Picture a patch of protein surface where a helical stretch lies beside a strand, offering greasy side chains and backbone groups free to hydrogen-bond. It belongs to an ABM domain-containing protein from Mariluticola halotolerans, and our binder, a nanobody, covers it mainly with its CDR3 loop. Every structure and outcome here is a computer's prediction, with nothing measured at the bench.

The target: MMSNLRAAVATLFFALPSTGFAQDGTILVIASHPVIDYEQWRTVYDGFADEQRAGGVLEEEVLRDIENPNMVYVLHRFTDVAAANAYFASPVLQAGMKDAGVAGPPTIAIVRSAD

The starting nanobody: QVQLVESGGGLVQAGDSLRLSCAASGRTLSDYAVGWFRQALGKEREFVAVINWIEDSTYYTDSVKGRFTISRDNAKNTVYLQMNSLKPEDTAVYYCARPMWRIVNIPTDESLYYYWGQGTQVTVSS

The two are predicted to dock like this:
């Protein structure tokens, strides 16, 4: 009993939720762009939650510039650049960005964790 | 829709010069990095040169530094690769490419490029 419990607990500690080991090579896409109206843009953005999940977005966050609240920064994590390119090439997403009121072309940084 | 078309390839002698052009339709190139890649027969495609949209900064693979110059003419929506002092080792199909987005990095890895031309053959005979 104790040896099996110790082995099972040790396995669970070693395996439990250690998905981060498989995620070391992920990339973060940092996009910045103006929007015409944040509330309208955010409503459309939130409507893409299922598409983001299906399209391989691992994490997302929306940030606003503190001096220009219609300048947004959107963080998206992907397994690799190919996944990011496939997601952002989607015609549904492209149409959604137009409908959301993106007011200028995004500027993109593609980065990895320094650690 | 973005389409990239390379031109200016051909057969030349070692020591000659060629200028390749990469013209875009649909969208302007001025807000994007544009890179040149080449693939010799039986080899993997390799990075040659890039011009970025930020201050038109440039970067070259070591084997072409001092011989090749990448430049941009925004009025013609065209990027050029001036290739001087050509060597037989420069024989390849040359491709221009552009990332999907305005990337602030200087992209030397081909995985960062999304739109590709069909290529133009450069052959340098000894």
């Amino acid at each position: 009993m104790m040896s099996n419990l110790r082995a099972a607990v040790a396995t669970l500690f070693f395996a439990l939720p250690s998905t981060g080991f498989a995620q070391d090579g992920t990339i973060l896409v940092i996009a910045s762009h103006p929007v015409i109206d944040y509330e309208q843009w955010r409503t459309v953005y939130d409507g893409f939650a299922d598409e983001q999940r299906a399209g391989g977005v691992l994490e997302e966050e929306v940030l606003r510039d503190i001096e220009n609240p219609n300048m947004v920064y959107v963080l998206h994590r992907f397994t690799d650049v190919a996944a990011a390119n496939a997601y952002f090439a989607s015609p549904v997403l492209q149409a959604g960005m137009k409908d959301a009121g993106v007011a200028g072309p995004p500027t993109i940084a593609i980065v990895r964790s320094a650690d | 829709q973005v389409q990239l078309v390379e031109s200016g390839g051909g057969l030349v002698q070692a020591g000659d010069s060629l200028r390749l052009s990469c013209a875009a339709s649909g969208r302007t190139l001025s807000d994007y990095a544009v890179g040149w890649f080449r693939q010799a027969l039986g080899k993997e495609r390799e990075f040659v040169a890039v011009i970025n949209w930020i201050e038109d900064s440039t970067y070259y693979t070591d084997s072409v530094k001092g011989r090749f110059t990448i430049s941009r003419d925004n009025a013609k929506n065209t990027v050029y690769l001036q290739m001087n002092s050509l060597k037989p080792e420069d024989t390849a199909v040359y491709y221009c490419a552009r990332p999907m987005w305005r990337i602030v990095n200087i992209p030397t890895d081909e995985s960062l490029y999304y739109y590709w031309g069909q290529g133009t053959q450069v052959t340098v005979s000894s």

We number straight along each chain, without an antibody scheme. Each trial modifies the best design so far, which we call the reference.

## Trial 1: positions 101 and 111

W101Y and S111I on the binder: predicted binding is far up on the starting design. Both sit in CDR3. The tryptophan rests on the target's F88, P106 and I108. Tyrosine keeps those contacts, reaches M97 and adds a hydrogen bond to the backbone of F88, as suits a ring with a polar tip. At 111, serine only grazes the target's V81 and N85, whereas isoleucine lies against helix residues N85, A86 and A89.

Elsewhere, the binder's M100 moves from N85 and F88 to Q94, its R102 gains a backbone hydrogen bond with P106, and its W53 leaves T107. We cannot divide the credit, and both changes go into the new reference.

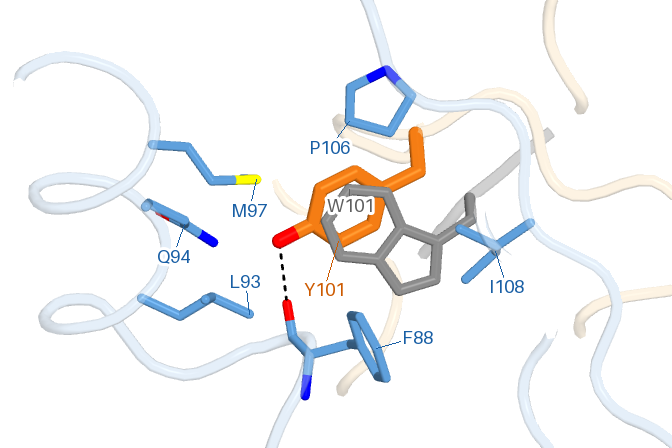
W101Y beside F88, M97, P106 and I108, with the old side chain gray, the new one orange and target residues blue. These views use one predicted model apiece and draw its polar contacts as dashes; the text counts only contacts that most of the models share.

## Trial 2: positions 101 and 105

Here we examine Y101A with N105M. Predicted binding is greatly diminished, and no reliable pose emerges, so we reason from the reference. Alanine gives up both ring and hydroxyl. The binder's N105 touches the target's A109 and I110 and hydrogen-bonds to the I110 backbone, a bond methionine is ill equipped to make. Either loss could matter.

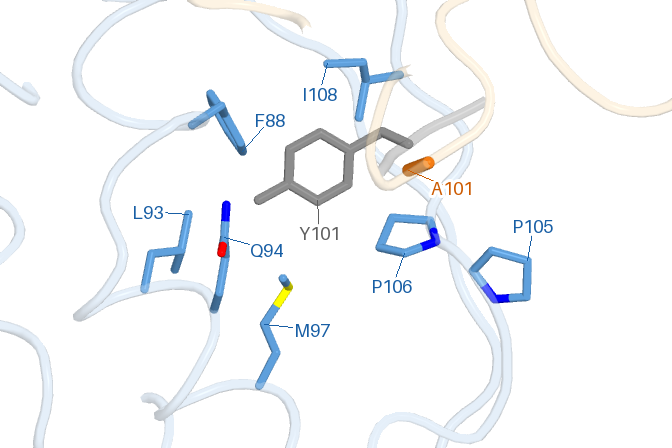
Y101A, laid onto the reference pose, near the target's F88, M97, P106 and I108.

## Trial 3: positions 103 and 105

The I103V, N105L variant is expected to bind far less tightly than the reference. Its placement is uncertain. The binder's I103 leans on the target's I108, and valine has less reach. Leucine is about the size of asparagine but lacks the amide, so it presumably forfeits the bond to I110.

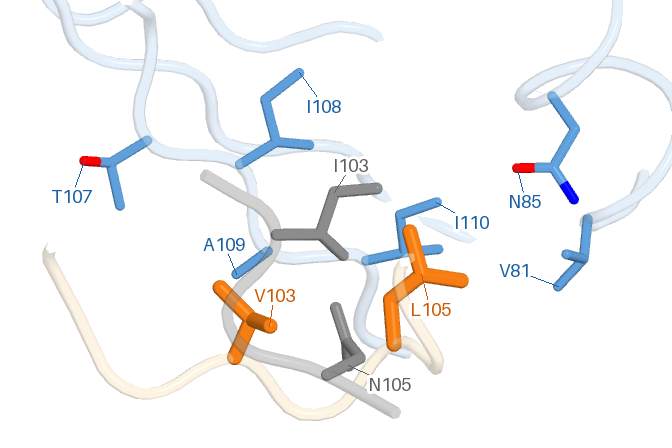
I103V and N105L beside target residues T107 to I110.

## Trial 4: positions 101 and 109

Y101Q and D109E on the binder: computed binding is sharply down, with no dependable pose. Glutamine can hydrogen-bond, but has no ring to lay against the target's F88 and M97. The binder's D109 bonds to the target's N85, and glutamate may hold the same charge too far out.

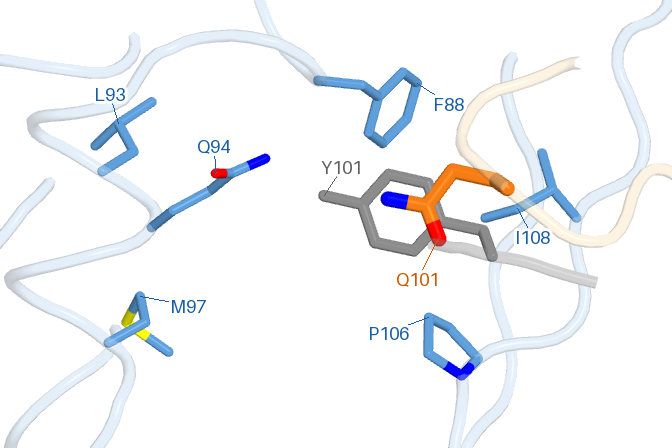
Y101Q among the target's F88, M97, P106 and I108.

## Trial 5: positions 104 and 105

Now consider V104H with N105D. Modelled binding is much weakened, and the complex is left uncertain. The binder's V104 pairs backbone to backbone with the target's I108 and touches A109, where histidine may be too bulky. Aspartate keeps the shape of asparagine, but brings a charge and cannot donate a hydrogen bond.

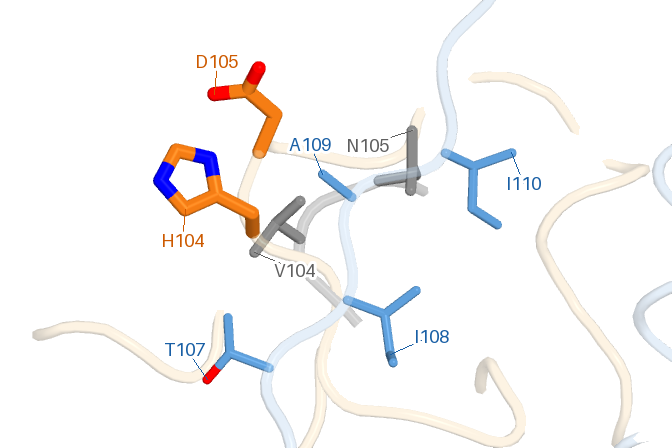
V104H and N105D along target residues T107 to I110.

## Trial 6: positions 101, 103 and 109

The variant with Y101S, I103A and D109E is predicted to hold the target far more weakly than the reference. We get no trustworthy pose. Serine and alanine remove much of the surface that meets the target's F88, M97 and I108, and a hydroxyl on so short a stalk is unlikely to reach where tyrosine's does. Glutamate may again disturb the bond to N85.

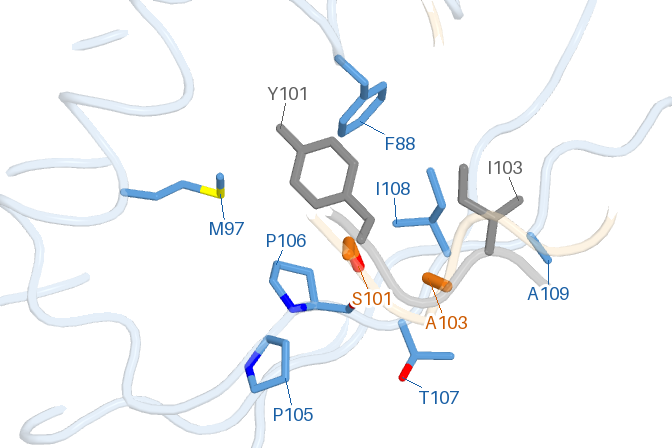
Y101S and I103A, laid onto the reference pose, near the target's F88, M97 and I108.

## Trial 7: positions 101 and 103

Y101R and I103P on the binder: predicted binding falls steeply, without a convincing pose. Arginine would bring charge into the largely nonpolar site that tyrosine fills. Proline restricts the backbone between the binder's R102 and V104, both hydrogen-bonded to the target's I108, and could distort that pairing.

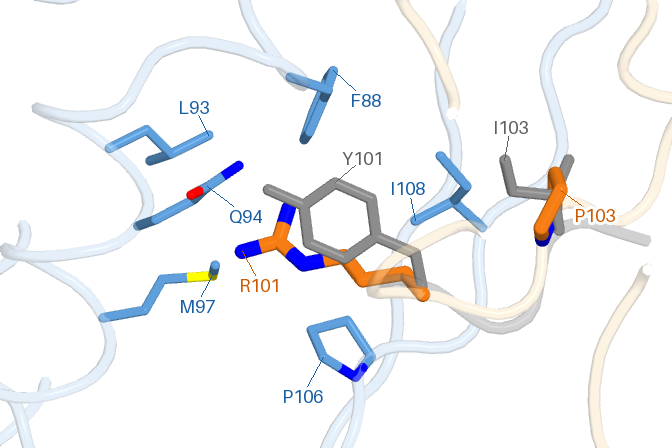
Y101R and I103P, laid onto the reference pose, near the target's F88, M97 and I108.

## Trial 8: positions 104 and 105

Here we examine V104W with N105F. Computed binding suffers badly, and the binder finds no clear placement. Two compact residues that lie close against the target's A109 become large aromatics. Crowding is a plausible cause, as is losing the amide that bonds to I110.

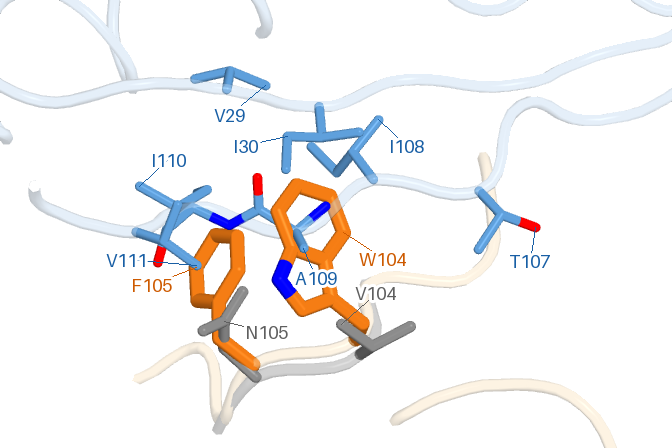
V104W and N105F, laid onto the reference pose, beside target residues T107 to V111.

## Trial 9: positions 100 and 112

The M100I, L112Y variant is expected to bind much less tightly than the reference. Again the pose is unresolved. The binder's M100 meets the target's Q94, and its L112 meets N85. Isoleucine branches close to the backbone and tyrosine needs more room than leucine, but these modest contacts do not readily explain so large a drop.

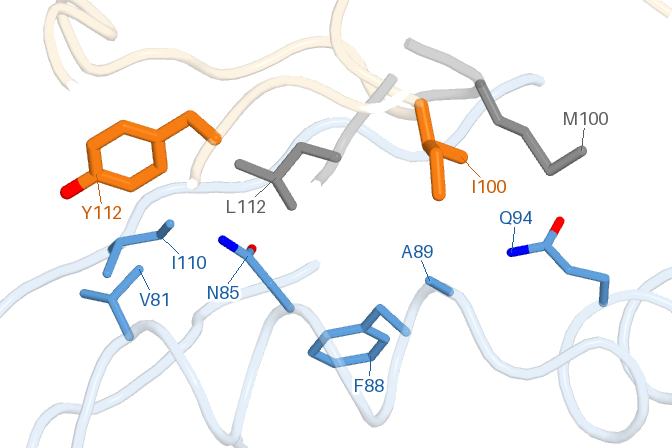
M100I and L112Y near the target's N85, F88, A89 and Q94.

## Trial 10: positions 102 and 105

R102K and N105V on the binder: modelled binding is far down, with no settled pose. R102 bonds to the target's P106 and I108 through its backbone, which lysine could also do, though its side chain may sit differently on T107. Valine cannot replace asparagine's bond to I110, so the conservative lysine need not be the cause.

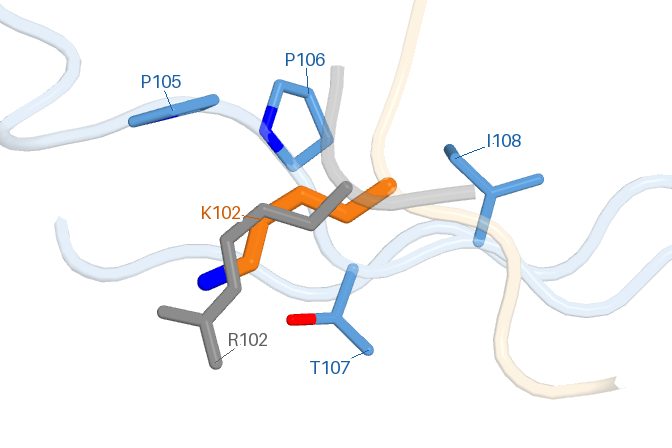
R102K beside target residues P105 to I108.

## Trial 11: positions 103, 105 and 112

Now consider I103K, N105L and L112Y. Predicted binding is severely reduced, and no credible pose appears. Lysine puts a charge where isoleucine meets the target's nonpolar I108. Leucine again removes the amide facing I110, and tyrosine adds bulk by N85. Any of them could contribute.

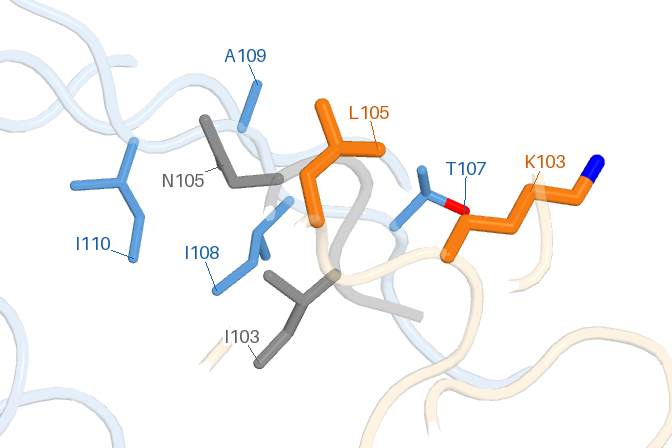
I103K and N105L, laid onto the reference pose, along target residues T107 to I110.

## Trial 12: positions 101 and 105

The Y101W, N105T variant is computed to bind far more weakly than the reference. Its pose is in doubt. Tryptophan fits this site in the starting design, but lacks the hydroxyl that presumably bonds to the target's F88. Threonine is polar, yet may be too short to reach the I110 backbone.

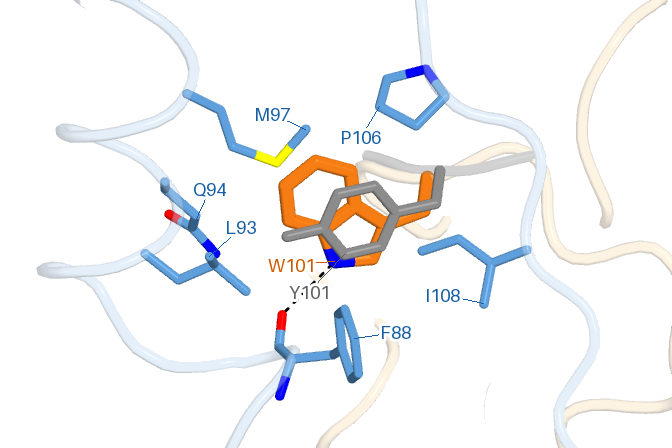
Y101W among the target's F88, M97, P106 and I108.

## Trial 13: positions 105, 111 and 112

N105I, I111V and L112Y on the binder: expected binding drops a long way, and we have no firm pose. Isoleucine has no polar group for the target's I110. Valine offers the helix less surface, while the neighbouring tyrosine may crowd N85.

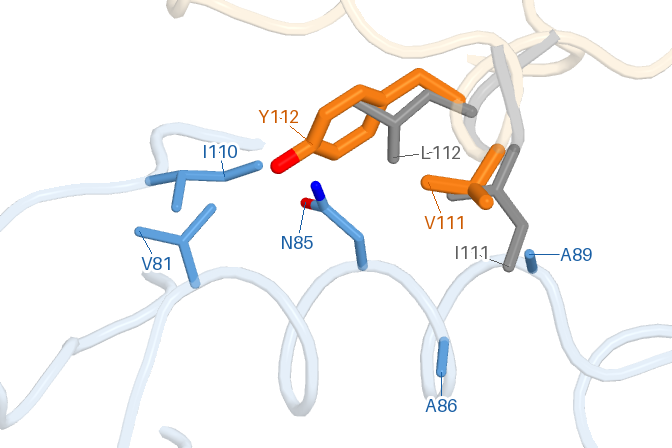
I111V and L112Y, laid onto the reference pose, near the target's N85, A86 and A89.

## Trial 14: positions 55, 101 and 105

Here we examine E55G, Y101W and N105G. Predicted binding is greatly diminished, and the binder takes a shifted pose. Position 55, in CDR2, has no lasting target contact either way. Tryptophan covers the same target residues as tyrosine but loses the hydrogen bond to F88, and glycine lets go of A109 and I110.

The binder's R102 and D109 also lose their bonds to P106 and N85, while its M100 returns to N85, F88 and A89. We may infer that packing alone does not hold the loop in register.

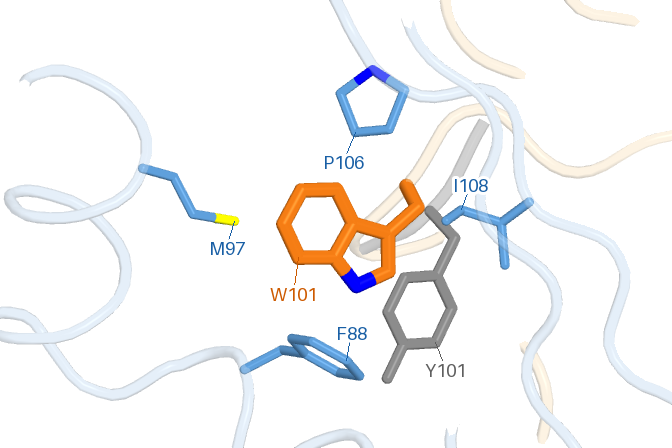
Y101W near the target's F88, M97, P106 and I108, with the old binder laid onto the new pose.

## Trial 15: positions 105, 111 and 114

The variant with N105S, I111V and Y114V is predicted to bind far less tightly than the reference. Serine loses the target's A109 and I110 and merely brushes I108. Valine at 111 keeps N85 but falls short of A86 and A89, and valine at 114 scarcely reaches Q94, where tyrosine rests. The binder's I103 also leaves I108. Its R102 gains a hydrogen bond to T107, apparently too little to compensate.

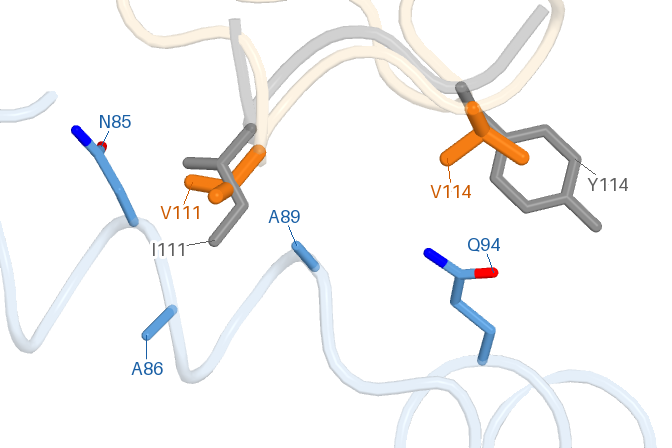
I111V and Y114V beside the target's N85, A86, A89 and Q94.

## Trial 16: positions 57, 100 and 114

S57R, M100Y and Y114T on the binder: predicted binding is up on the reference. Position 57, in CDR2, makes no steady target contact before or after. Tyrosine at 100 keeps methionine's contact with the target's Q94 and adds P106, and aromatic rings often sit well on proline. Threonine at 114 gives up most of its contact with Q94. The new ring is the likeliest source of the gain, though it is never tested alone. All three changes are kept.

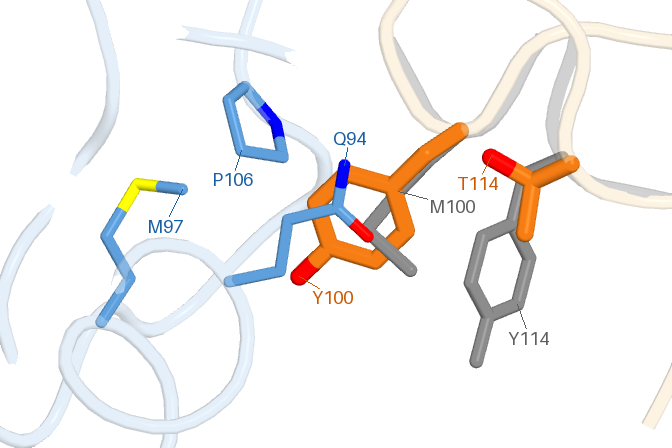
M100Y and Y114T near the target's Q94, M97 and P106.

## What the target wants

The best design carries W101Y, S111I, S57R, M100Y and Y114T. It is predicted to bind far better than the start, with a confidently modelled interface.

Its sequence: QVQLVESGGGLVQAGDSLRLSCAASGRTLSDYAVGWFRQALGKEREFVAVINWIEDRTYYTDSVKGRFTISRDNAKNTVYLQMNSLKPEDTAVYYCARPYYRIVNIPTDEILYTYWGQGTQVTVSS

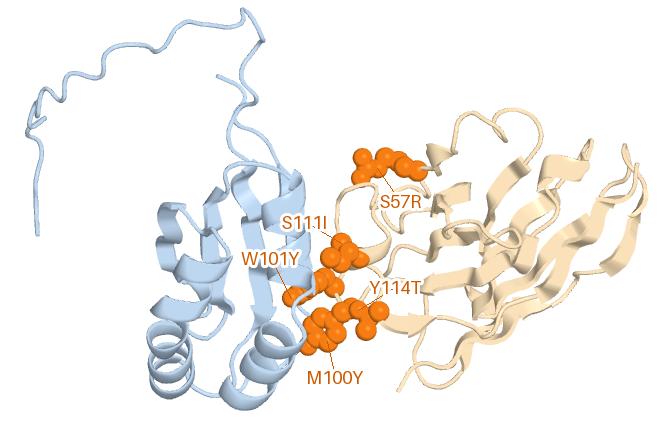
The final complex, with the target pale blue, the binder pale orange and side chains that differ from the start as orange spheres.

The predictions favor a CDR3 that grips both helix and strand. On the binder, they favor tyrosine at 101, packing among the target's F88, M97, P106 and I108 while bonding to the F88 backbone, and another tyrosine at 100 against Q94 and P106. The binder's R102 and V104 pair with the target's backbone, with a nonpolar I103 between them, and its N105 supplies an amide for I110. Against the helix, the binder's I111 and L112 provide aliphatic surface and its D109 bonds to N85.

The predictions disfavor small or charged residues at 101 and 103, bulky rings at 104 and 112, a shorter side chain at 111, and every replacement tried for N105. Since changes always come in groups, each of these preferences remains an inference.